Design review of a minibinder against an immunity protein 63 domain

The target was an immunity protein 63 domain-containing protein from an Anaerolineales bacterium: MNLDELKQRLHDAGCNTGNYHIGEPWVVSDVYCLAKRNGRFYFFYTERGQDSPPEKIFDNEAEACQYYYDFVMNIRHNHLVGFYQSANSLQRHAAFLEKHGIATTYDKIPYGGWHDPRYRLFVEGMAIFTVRQLLPNLPLNDQSELPHAD

The starting binder had 92 residues: MEEELERERAVILRVVRRAFKPVFGFGEIIIKVEEAESGDEPYFRVSVKFDGAKEPYEHDVYMRDGRIYEVKSSAKDLKPLAAIIKQIFQDQ

The two are predicted to dock like this:
């Protein structure tokens, strides 16, 4: 497995691009990266433009790619599919997905303070592909119309 | 292409990604950074959207000495997010 194949496999497995990065980390933060530098492969964390000392260094591309693949696959990959002001909108849209056999989770964030929250709807891993086929305009919001369930 | 412009783009991309991660969490976001000018003052037009969304969130970002010194948001309904971006800018 090379770096291009690794990227495709992580995508096809339903990994969230917010949880991994392949390449130099200059455009990302708060993520473990796999980067090729001078013929070697470095596994390290990056935050606020500062790279940690590498936790692993590989001379072999296939070994590096397999290590990183296994690492990323052990992360939980939630995908945001809905972003609401109304708890009722959250409930209706979650029920629609659950009725179609898609497990959901949700939370509530203090977006404008706890008096102005937002509700977030998530699906896990590969379920994102099924959701995108059902609902091409993600994320859903309070004004989103759902297809007829009938 | 100037190295300074590439470094400034990288700073902008990192700051914007950090600002949006707490809000969108595990969502995929698309960030576009375009060079722009208004009169005599250069700036970067930064468009951020969730993949598949119709409307981006747009911010005009002004750089000085390789650091973000001002961010102007065009959307009033993003005030809490604009405040988060400004705070991260000040922490740089």
């Amino acid at each position: 497995m090379n770096l291009d194949e690794l990227k495709q496999r992580l995508h096809d497995a339903g990994c969230n691009t917010g949880n991994y990065h392949i390449g130099e980390p200059w455009v990302v933060s708060d993520v473990y990266c796999l980067a090729k530098r001078n013929g070697r492969f470095y596994f390290f964390y990056t935050e606020r433009g500062q790279d940690s000392p590498p936790e692993k260094i590989f001379d072999n591309e296939a070994e590096a790619c397999q290590y990183y693949y296994d690492f990323v696959m052990n992360i939980r990959h939630n995908h945001l599919v809905g972003f609401y002001q109304s708890a009722n909108s959250l409930q209706r849209h979650a029920a629609f997905l659950e009725k179609h056999g898609i497990a959901t989770t949700y939370d509530k964030i203090p977006y404008g303070g706890w008096h102005d929250p937002r509700y977030r709807l998530f699906v896990e891993g590969m379920a994102i592909f099924t959701v995108r086929q059902l609902l091409p305009n993600l994320p859903l919001n309070d004004q989103s119309e759902l297809p007829h369930a009938d | 292409m100037e190295e300074e412009l590439e470094r400034e783009r990288a700073v902008i991309l990192r700051v914007v990604r950090r600002a949006f991660k707490p809000v969108f969490g595990f969502g995929e976001i698309i960030i576009k950074v375009e060079e722009a000018e208004s009169g005599d003052e250069p700036y970067f037009r930064v468009s951020v959207k969730f993949d598949g969304a119709k409307e981006p969130y747009e911010h005009d970002v002004y750089m000085r000495d390789g650091r973000i010194y001002e961010v102007k948001s065009s959307a009033k309904d993003l005030k809490p997010l604009a405040a988060i971006i400004k705070q991260i800018f000040q922490d740089q």

All structures and binding outcomes here were predicted from modeled complexes, and none was measured.

The site included a target loop bearing W26, V27 and V28, the nearby charges of D30 and R48, and a largely hydrophobic surface formed by L80, F83 and Y111. Binder helix 1 ran from the loop to that surface, while the following binder loop and strand 2 reached target N16, R132, L138 and P139. Binder helix 2 touched target Y111. Each mutant was compared with the parent sequence, meaning the best design up to that point.

Mutant 1. With K to N at position 21, the binder was predicted to hold the target less firmly. In helix 1, K21 had hydrogen-bonded to the backbone of target D30. The shorter asparagine may have lacked the reach, although the mutant could not be placed reliably enough to check.

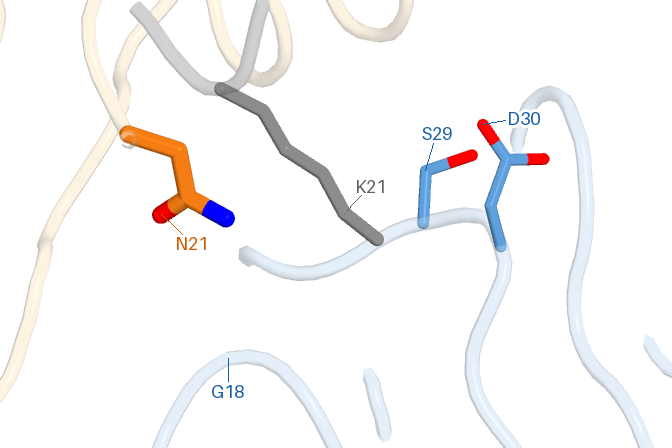
K to N at position 21 is shown near target G18, S29 and D30, with the old side chain gray, the new one orange and target residues blue. Each close-up shows one of several predicted models, with close polar atoms joined by dashes; a bond that most other predictions lack is treated as absent in the text.

Mutant 2. Changing D to E at position 51 was a predicted setback. This loop residue had only grazed target R132 and L138, and glutamate kept its charge while adding length. The modeled placement became uncertain, which such marginal contacts did not explain.

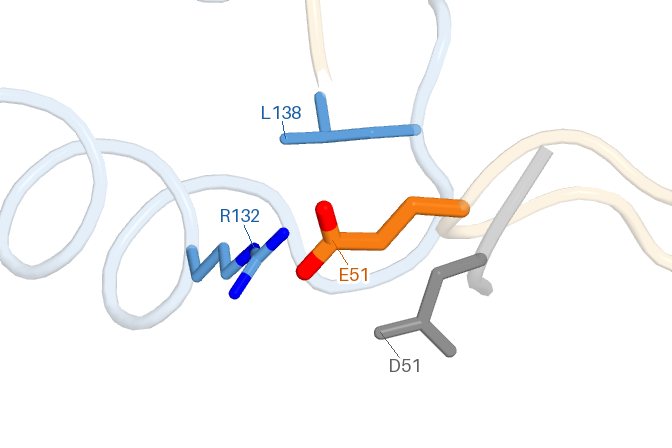
D to E at position 51 is shown near target R132 and L138, with the mutant laid onto the parent's pose.

Mutant 3. With E to L at position 6 and R to D at position 17, the modeled grip loosened. Both lay in helix 1, where E6 had no lasting contact and R17 brushed target V27 and V28. No dependable binding arrangement emerged. An aspartate near target D30 might have been repelled, but that change was not tested alone.

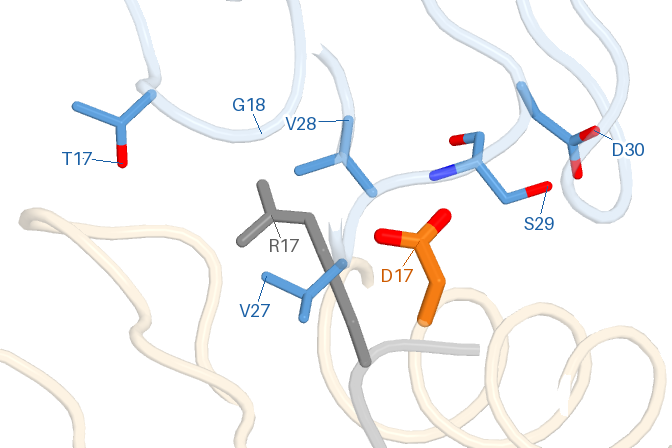
R to D at position 17 is shown with target T17, G18, V27, V28, S29 and D30.

Mutant 4. The predicted effect of F to L at position 24, E to Y at position 28 and F to W at position 50 was unfavorable. F24, in helix 1, had rested on target L80, and F50, in strand 2, on target L80, L138 and P139. Loop residue E28 had formed a salt bridge with target R132. The changes resized both hydrophobic side chains and removed the charge, leaving an uncertain complex with no single identifiable cause.

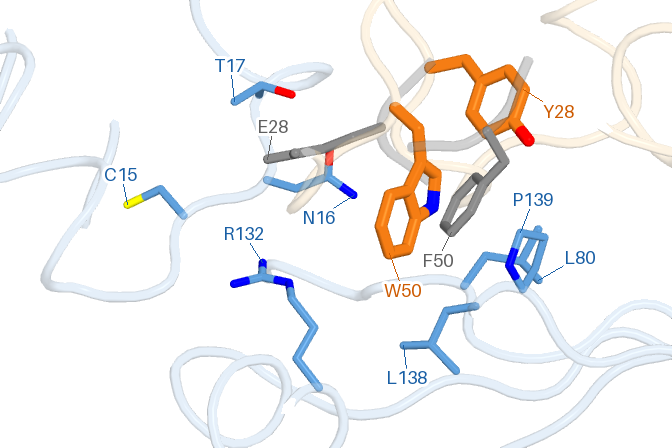
F to W at position 50 and E to Y at position 28 are shown with target residues including L80, R132, L138 and P139.

Mutant 5. Introduced into the parent sequence, R to H at position 18, E to Y at position 28 and L to Y at position 81 produced a predicted loss in binding. In helix 1, R18 had paired with target D30 and lain against target S29 and the like-charged R48. L81, in helix 2, had scarcely reached target Y111. Giving up the salt bridges of R18 and E28 together may have mattered, but the model offered no trustworthy placement.

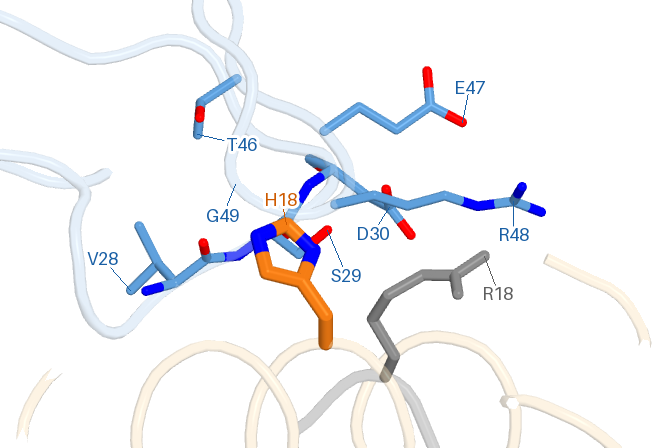
R to H at position 18 is shown near target S29, D30 and R48, with the mutant laid onto the parent's pose.

Mutant 6. With E to Q at position 28 and F to V at position 50, the binder was expected to hold less firmly. Glutamine lacked the charge that had paired with target R132, and valine offered less surface to target L80, L138 and P139. Either could have contributed, and the new contacts could not be resolved.

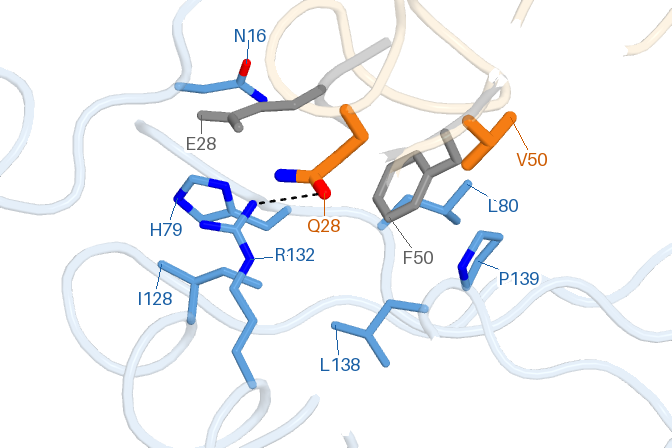
E to Q at position 28 and F to V at position 50 are shown with target residues including L80, R132, L138 and P139.

Mutant 7. Combining F to Y at position 24, F to A at position 26 and G to V at position 27 was a computed setback. Tyrosine added a hydroxyl where F24 had met hydrophobic target L80. Alanine removed a loop ring that had leaned on target N19, and valine restricted a flexible glycine position close to target N16 and L80. The docking was too doubtful to separate these effects.

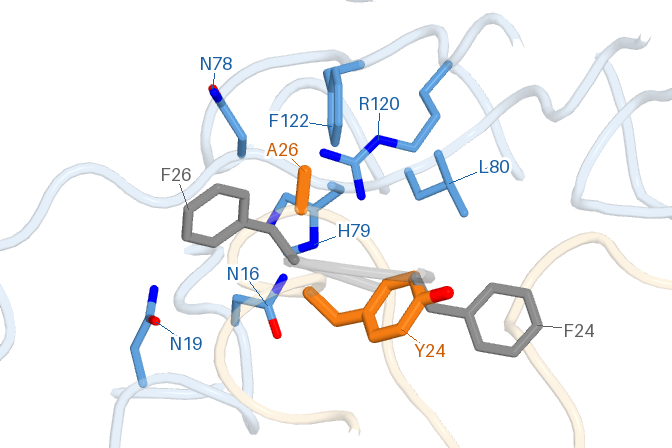
F to A at position 26 and F to Y at position 24 are shown near target N16, N19 and L80, with the mutant laid onto the parent's pose.

Mutant 8. With F to W at position 24, F to R at position 26 and P to S at position 80, the predicted grip loosened. The changes enlarged the ring facing target L80, put a charge where F26 had met target N19, and replaced the helix 2 proline that had rested on target Y111. Any could have disturbed the packing, but no reliable complex was obtained. The starting design remained the parent sequence.

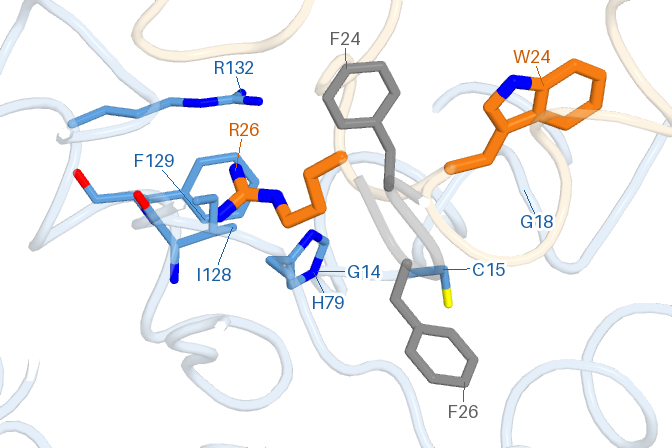
F to R at position 26 and F to W at position 24 are shown with target residues including H79, I128, F129 and R132, with the mutant laid onto the parent's pose.

Mutant 9. The predicted effect of A to R at position 10, V to L at position 11 and K to L at position 86 was favorable. In helix 1, R10 lay against target W26 as alanine had, with a longer side chain suited to covering an aromatic ring. Positions 11 and 86 made no consistent target contact before or after. Elsewhere, binder G27 gained a backbone hydrogen bond to target N16, binder D51 met target R132, and binder Q92 met target R48, while F50 left target L80. No change could be credited alone, and all three were carried forward.

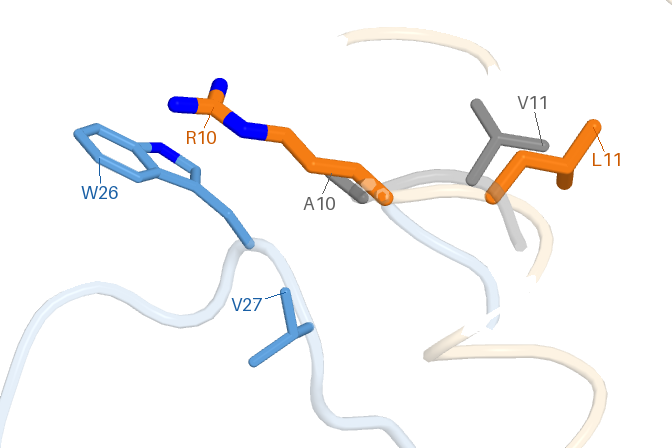
A to R at position 10 and V to L at position 11 are shown with target W26 and V27.

Mutant 10. Introduced into the parent sequence, P to R at position 22 and D to E at position 91 produced a large predicted gain in binding. Position 22 kept its backbone hydrogen bond to target R120, position 91 in helix 2 still only skimmed target R48, and binder G27 lost its bond to target N16. These contacts did not explain the gain. Proline cannot donate a helical backbone hydrogen bond, so replacing it may have steadied helix 1, although this was not isolated. Both changes were carried forward.

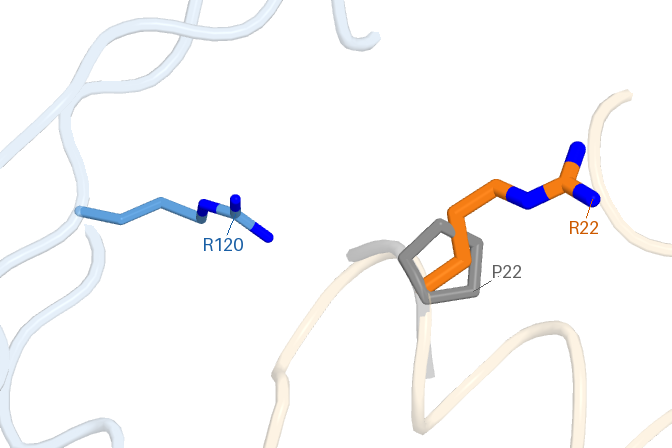
P to R at position 22 is shown with target R120.

Mutant 11. With R to Q at position 10, R to H at position 18 and G to Q at position 27, the binder was predicted to hold about as firmly. Q10 preserved the packing on target W26 and V27. H18 exchanged the salt bridge with target D30 for a hydrogen bond and no longer set a like charge beside target R48. Q27 hydrogen-bonded to target T17 and L80 and packed against the latter, while binder R17 lost its packing on target V28. Gains and losses may have canceled, and the parent sequence stayed.

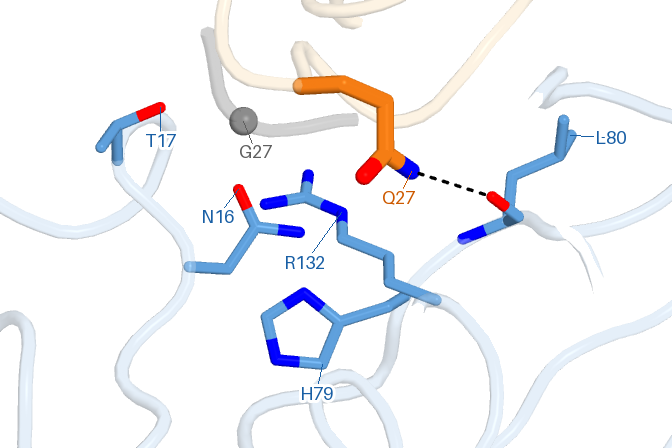
G to Q at position 27 is shown with target N16, T17, H79, L80 and R132.

Mutant 12. Pairing R to V at position 17 with F to L at position 50 was computed to be roughly neutral. By now R17 had been hydrogen-bonding to the backbone of target V27 and packing on target V28. Valine hardly reached either, and L50 drew away from target P139. Binder R14 also left target V28, but new hydrogen bonds from binder K21 to target S29 and binder E28 to target T17 may have compensated. Neither change was kept.

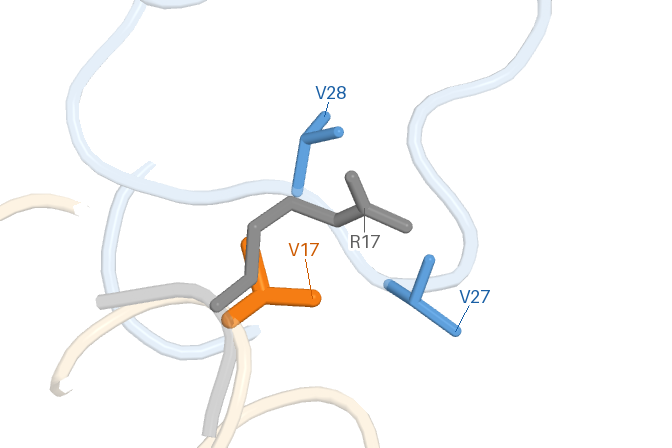
R to V at position 17 is shown with target V27 and V28.

Mutant 13. With E to K at position 91, the modeled grip neither tightened nor loosened appreciably. Both side chains stayed at the fringe of target R48. The indifference to charge reversal suggested that this position formed no important ion pair, and E91 was retained.

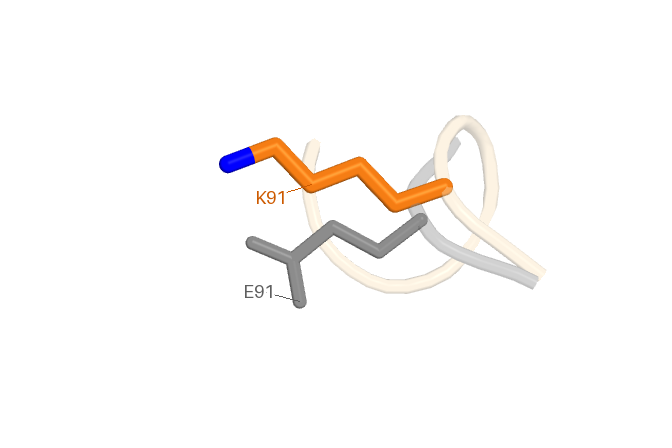
E to K at position 91 is shown, with no target residue close enough to be drawn.

Mutant 14. The predicted effect of F to A at position 26 was favorable. In this parent, F26 had only brushed target N16, T17 and G18, and alanine stayed in light contact with N16 and G18. Removing a bulky, little-used ring may have let the binder loop settle. Mutant 7 had included the same change, but alongside others and in a parent where the ring packed on target N19. A26 was carried forward.

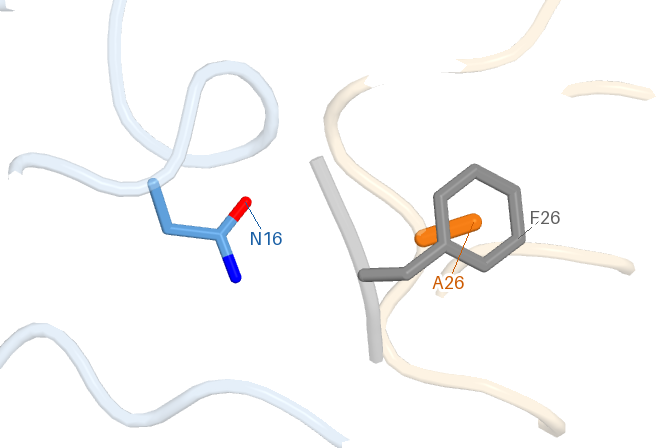
F to A at position 26 is shown with target N16.

Mutant 15. Introduced into the parent sequence, R to S at position 14, R to Y at position 22 and F to Y at position 50 produced a large predicted loss in binding. In helix 1, R14 had hydrogen-bonded to the backbone of target W26 and stretched across target W26, V27, V28 and G49. The small serine made only a hydrogen bond to target S29. Y22 and Y50 kept the earlier contacts with target R120 and P139, respectively, so losing R14 was the likeliest cause, though unproven.

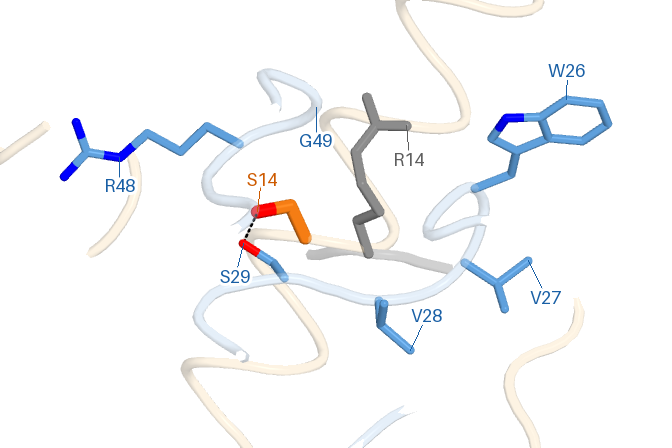
R to S at position 14 is shown with target W26, V27, V28, S29, R48 and G49.

Mutant 16. With L to F at position 13, R to M at position 17 and F to L at position 24, the binder was predicted to hold far less firmly. In helix 1, F13 still met target V27 and L24 still met target L80 and F83. M17 lost the hydrogen bond to target V27 and the packing on target V28, while binder K21 gained contacts with target G18 and S29. Since mutant 12 had tolerated losing R17, a poorer fit at position 13 or 24 seemed more likely.

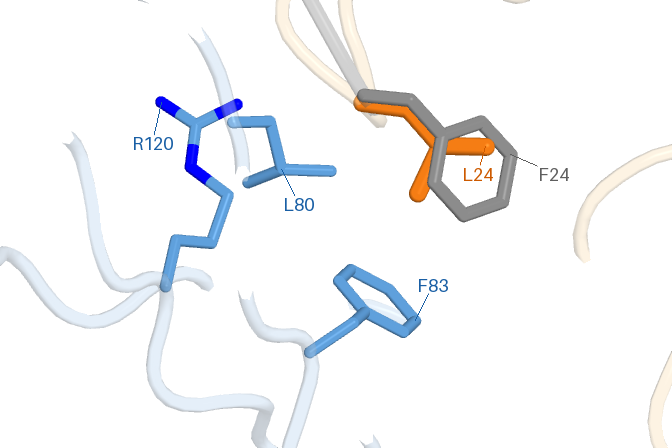
F to L at position 24 is shown with target L80, F83 and R120.

Mutant 17. Changing L to M at position 13 was predicted to be about neutral. Methionine lay against target V27 as leucine had, suggesting that a flexible hydrophobic side chain of similar size served equally well. L13 was retained.

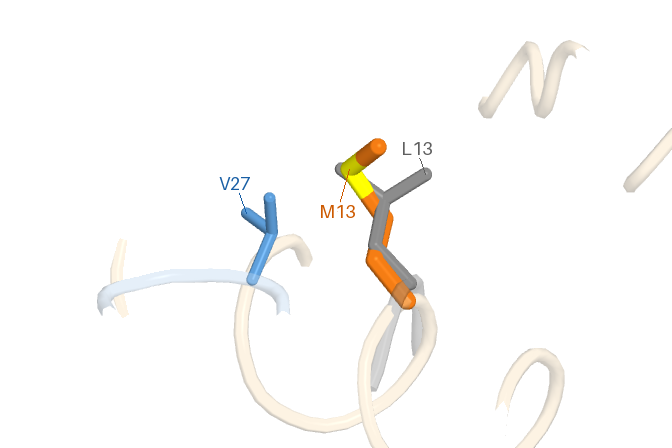
L to M at position 13 is shown with target V27.

Mutant 18. With L to F at position 13, F to L at position 24 and E to R at position 91, the modeled grip loosened greatly. F13 and L24 kept their target partners, and R91 gained a backbone hydrogen bond to target R48, so the contacts alone did not explain the loss. Lysine had been tolerated at position 91, which pointed to the pair shared with mutant 16. A ring may have crowded target V27, or leucine may have covered target L80 and F83 less well.

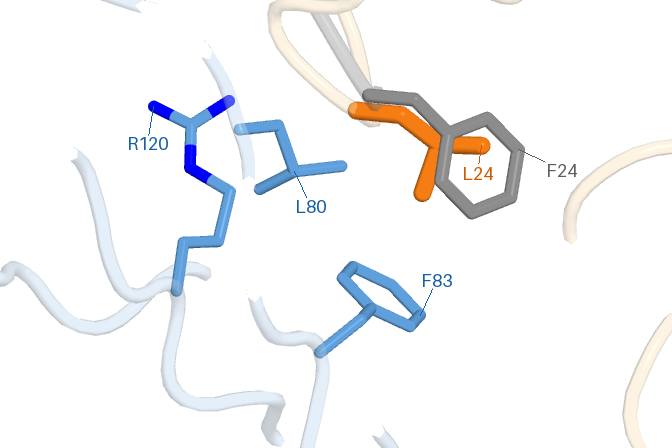
F to L at position 24 is shown beside target L80, F83 and R120.

The best design overall was mutant 14, which was predicted to bind far better than the start and had a confidently modeled interface. It carried R10, L11, R22, A26, L86 and E91: MEEELERERRLILRVVRRAFKRVFGAGEIIIKVEEAESGDEPYFRVSVKFDGAKEPYEHDVYMRDGRIYEVKSSAKDLKPLAAIILQIFQEQ

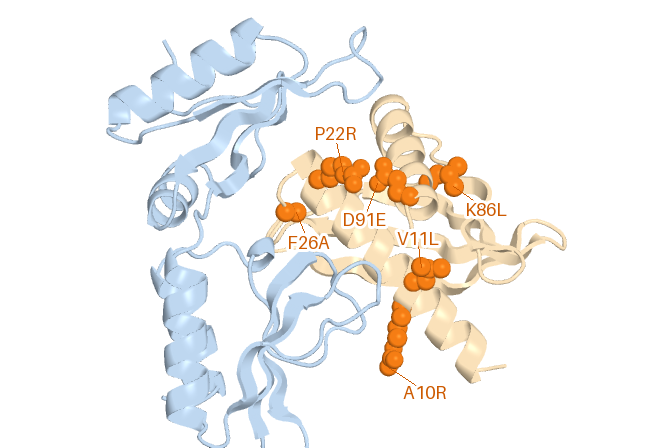
The whole final complex is shown with the target pale blue, the binder pale orange and the side chains that differ from the start as orange spheres.

The predictions favored a binder whose first helix covered both the target W26 to V28 loop and the target L80, F83 and Y111 surface. At the loop, they favored a long arginine at position 14, leucine or methionine at 13, and arginine or possibly glutamine at 10. Binder R18 and K21 supplied polar contacts around target D30, although histidine at 18 was tolerated in combination. At the hydrophobic surface, the favored side chains were V23 and F24, supported by P80, L81 and I84 of helix 2 against target Y111.

Binder positions 22 and 23 engaged target R120 through their backbones, and the best design had arginine in place of proline at 22. The following binder loop, with a small alanine at 26, made backbone hydrogen bonds to target N16 and T17. Positions 17 and 50 appeared more forgiving in the improved binder, and charge at 91 mattered little. The predictions argued against shortening K21, lengthening D51, or combining a ring at 13 with leucine at 24, and more tentatively against a small side chain at 14.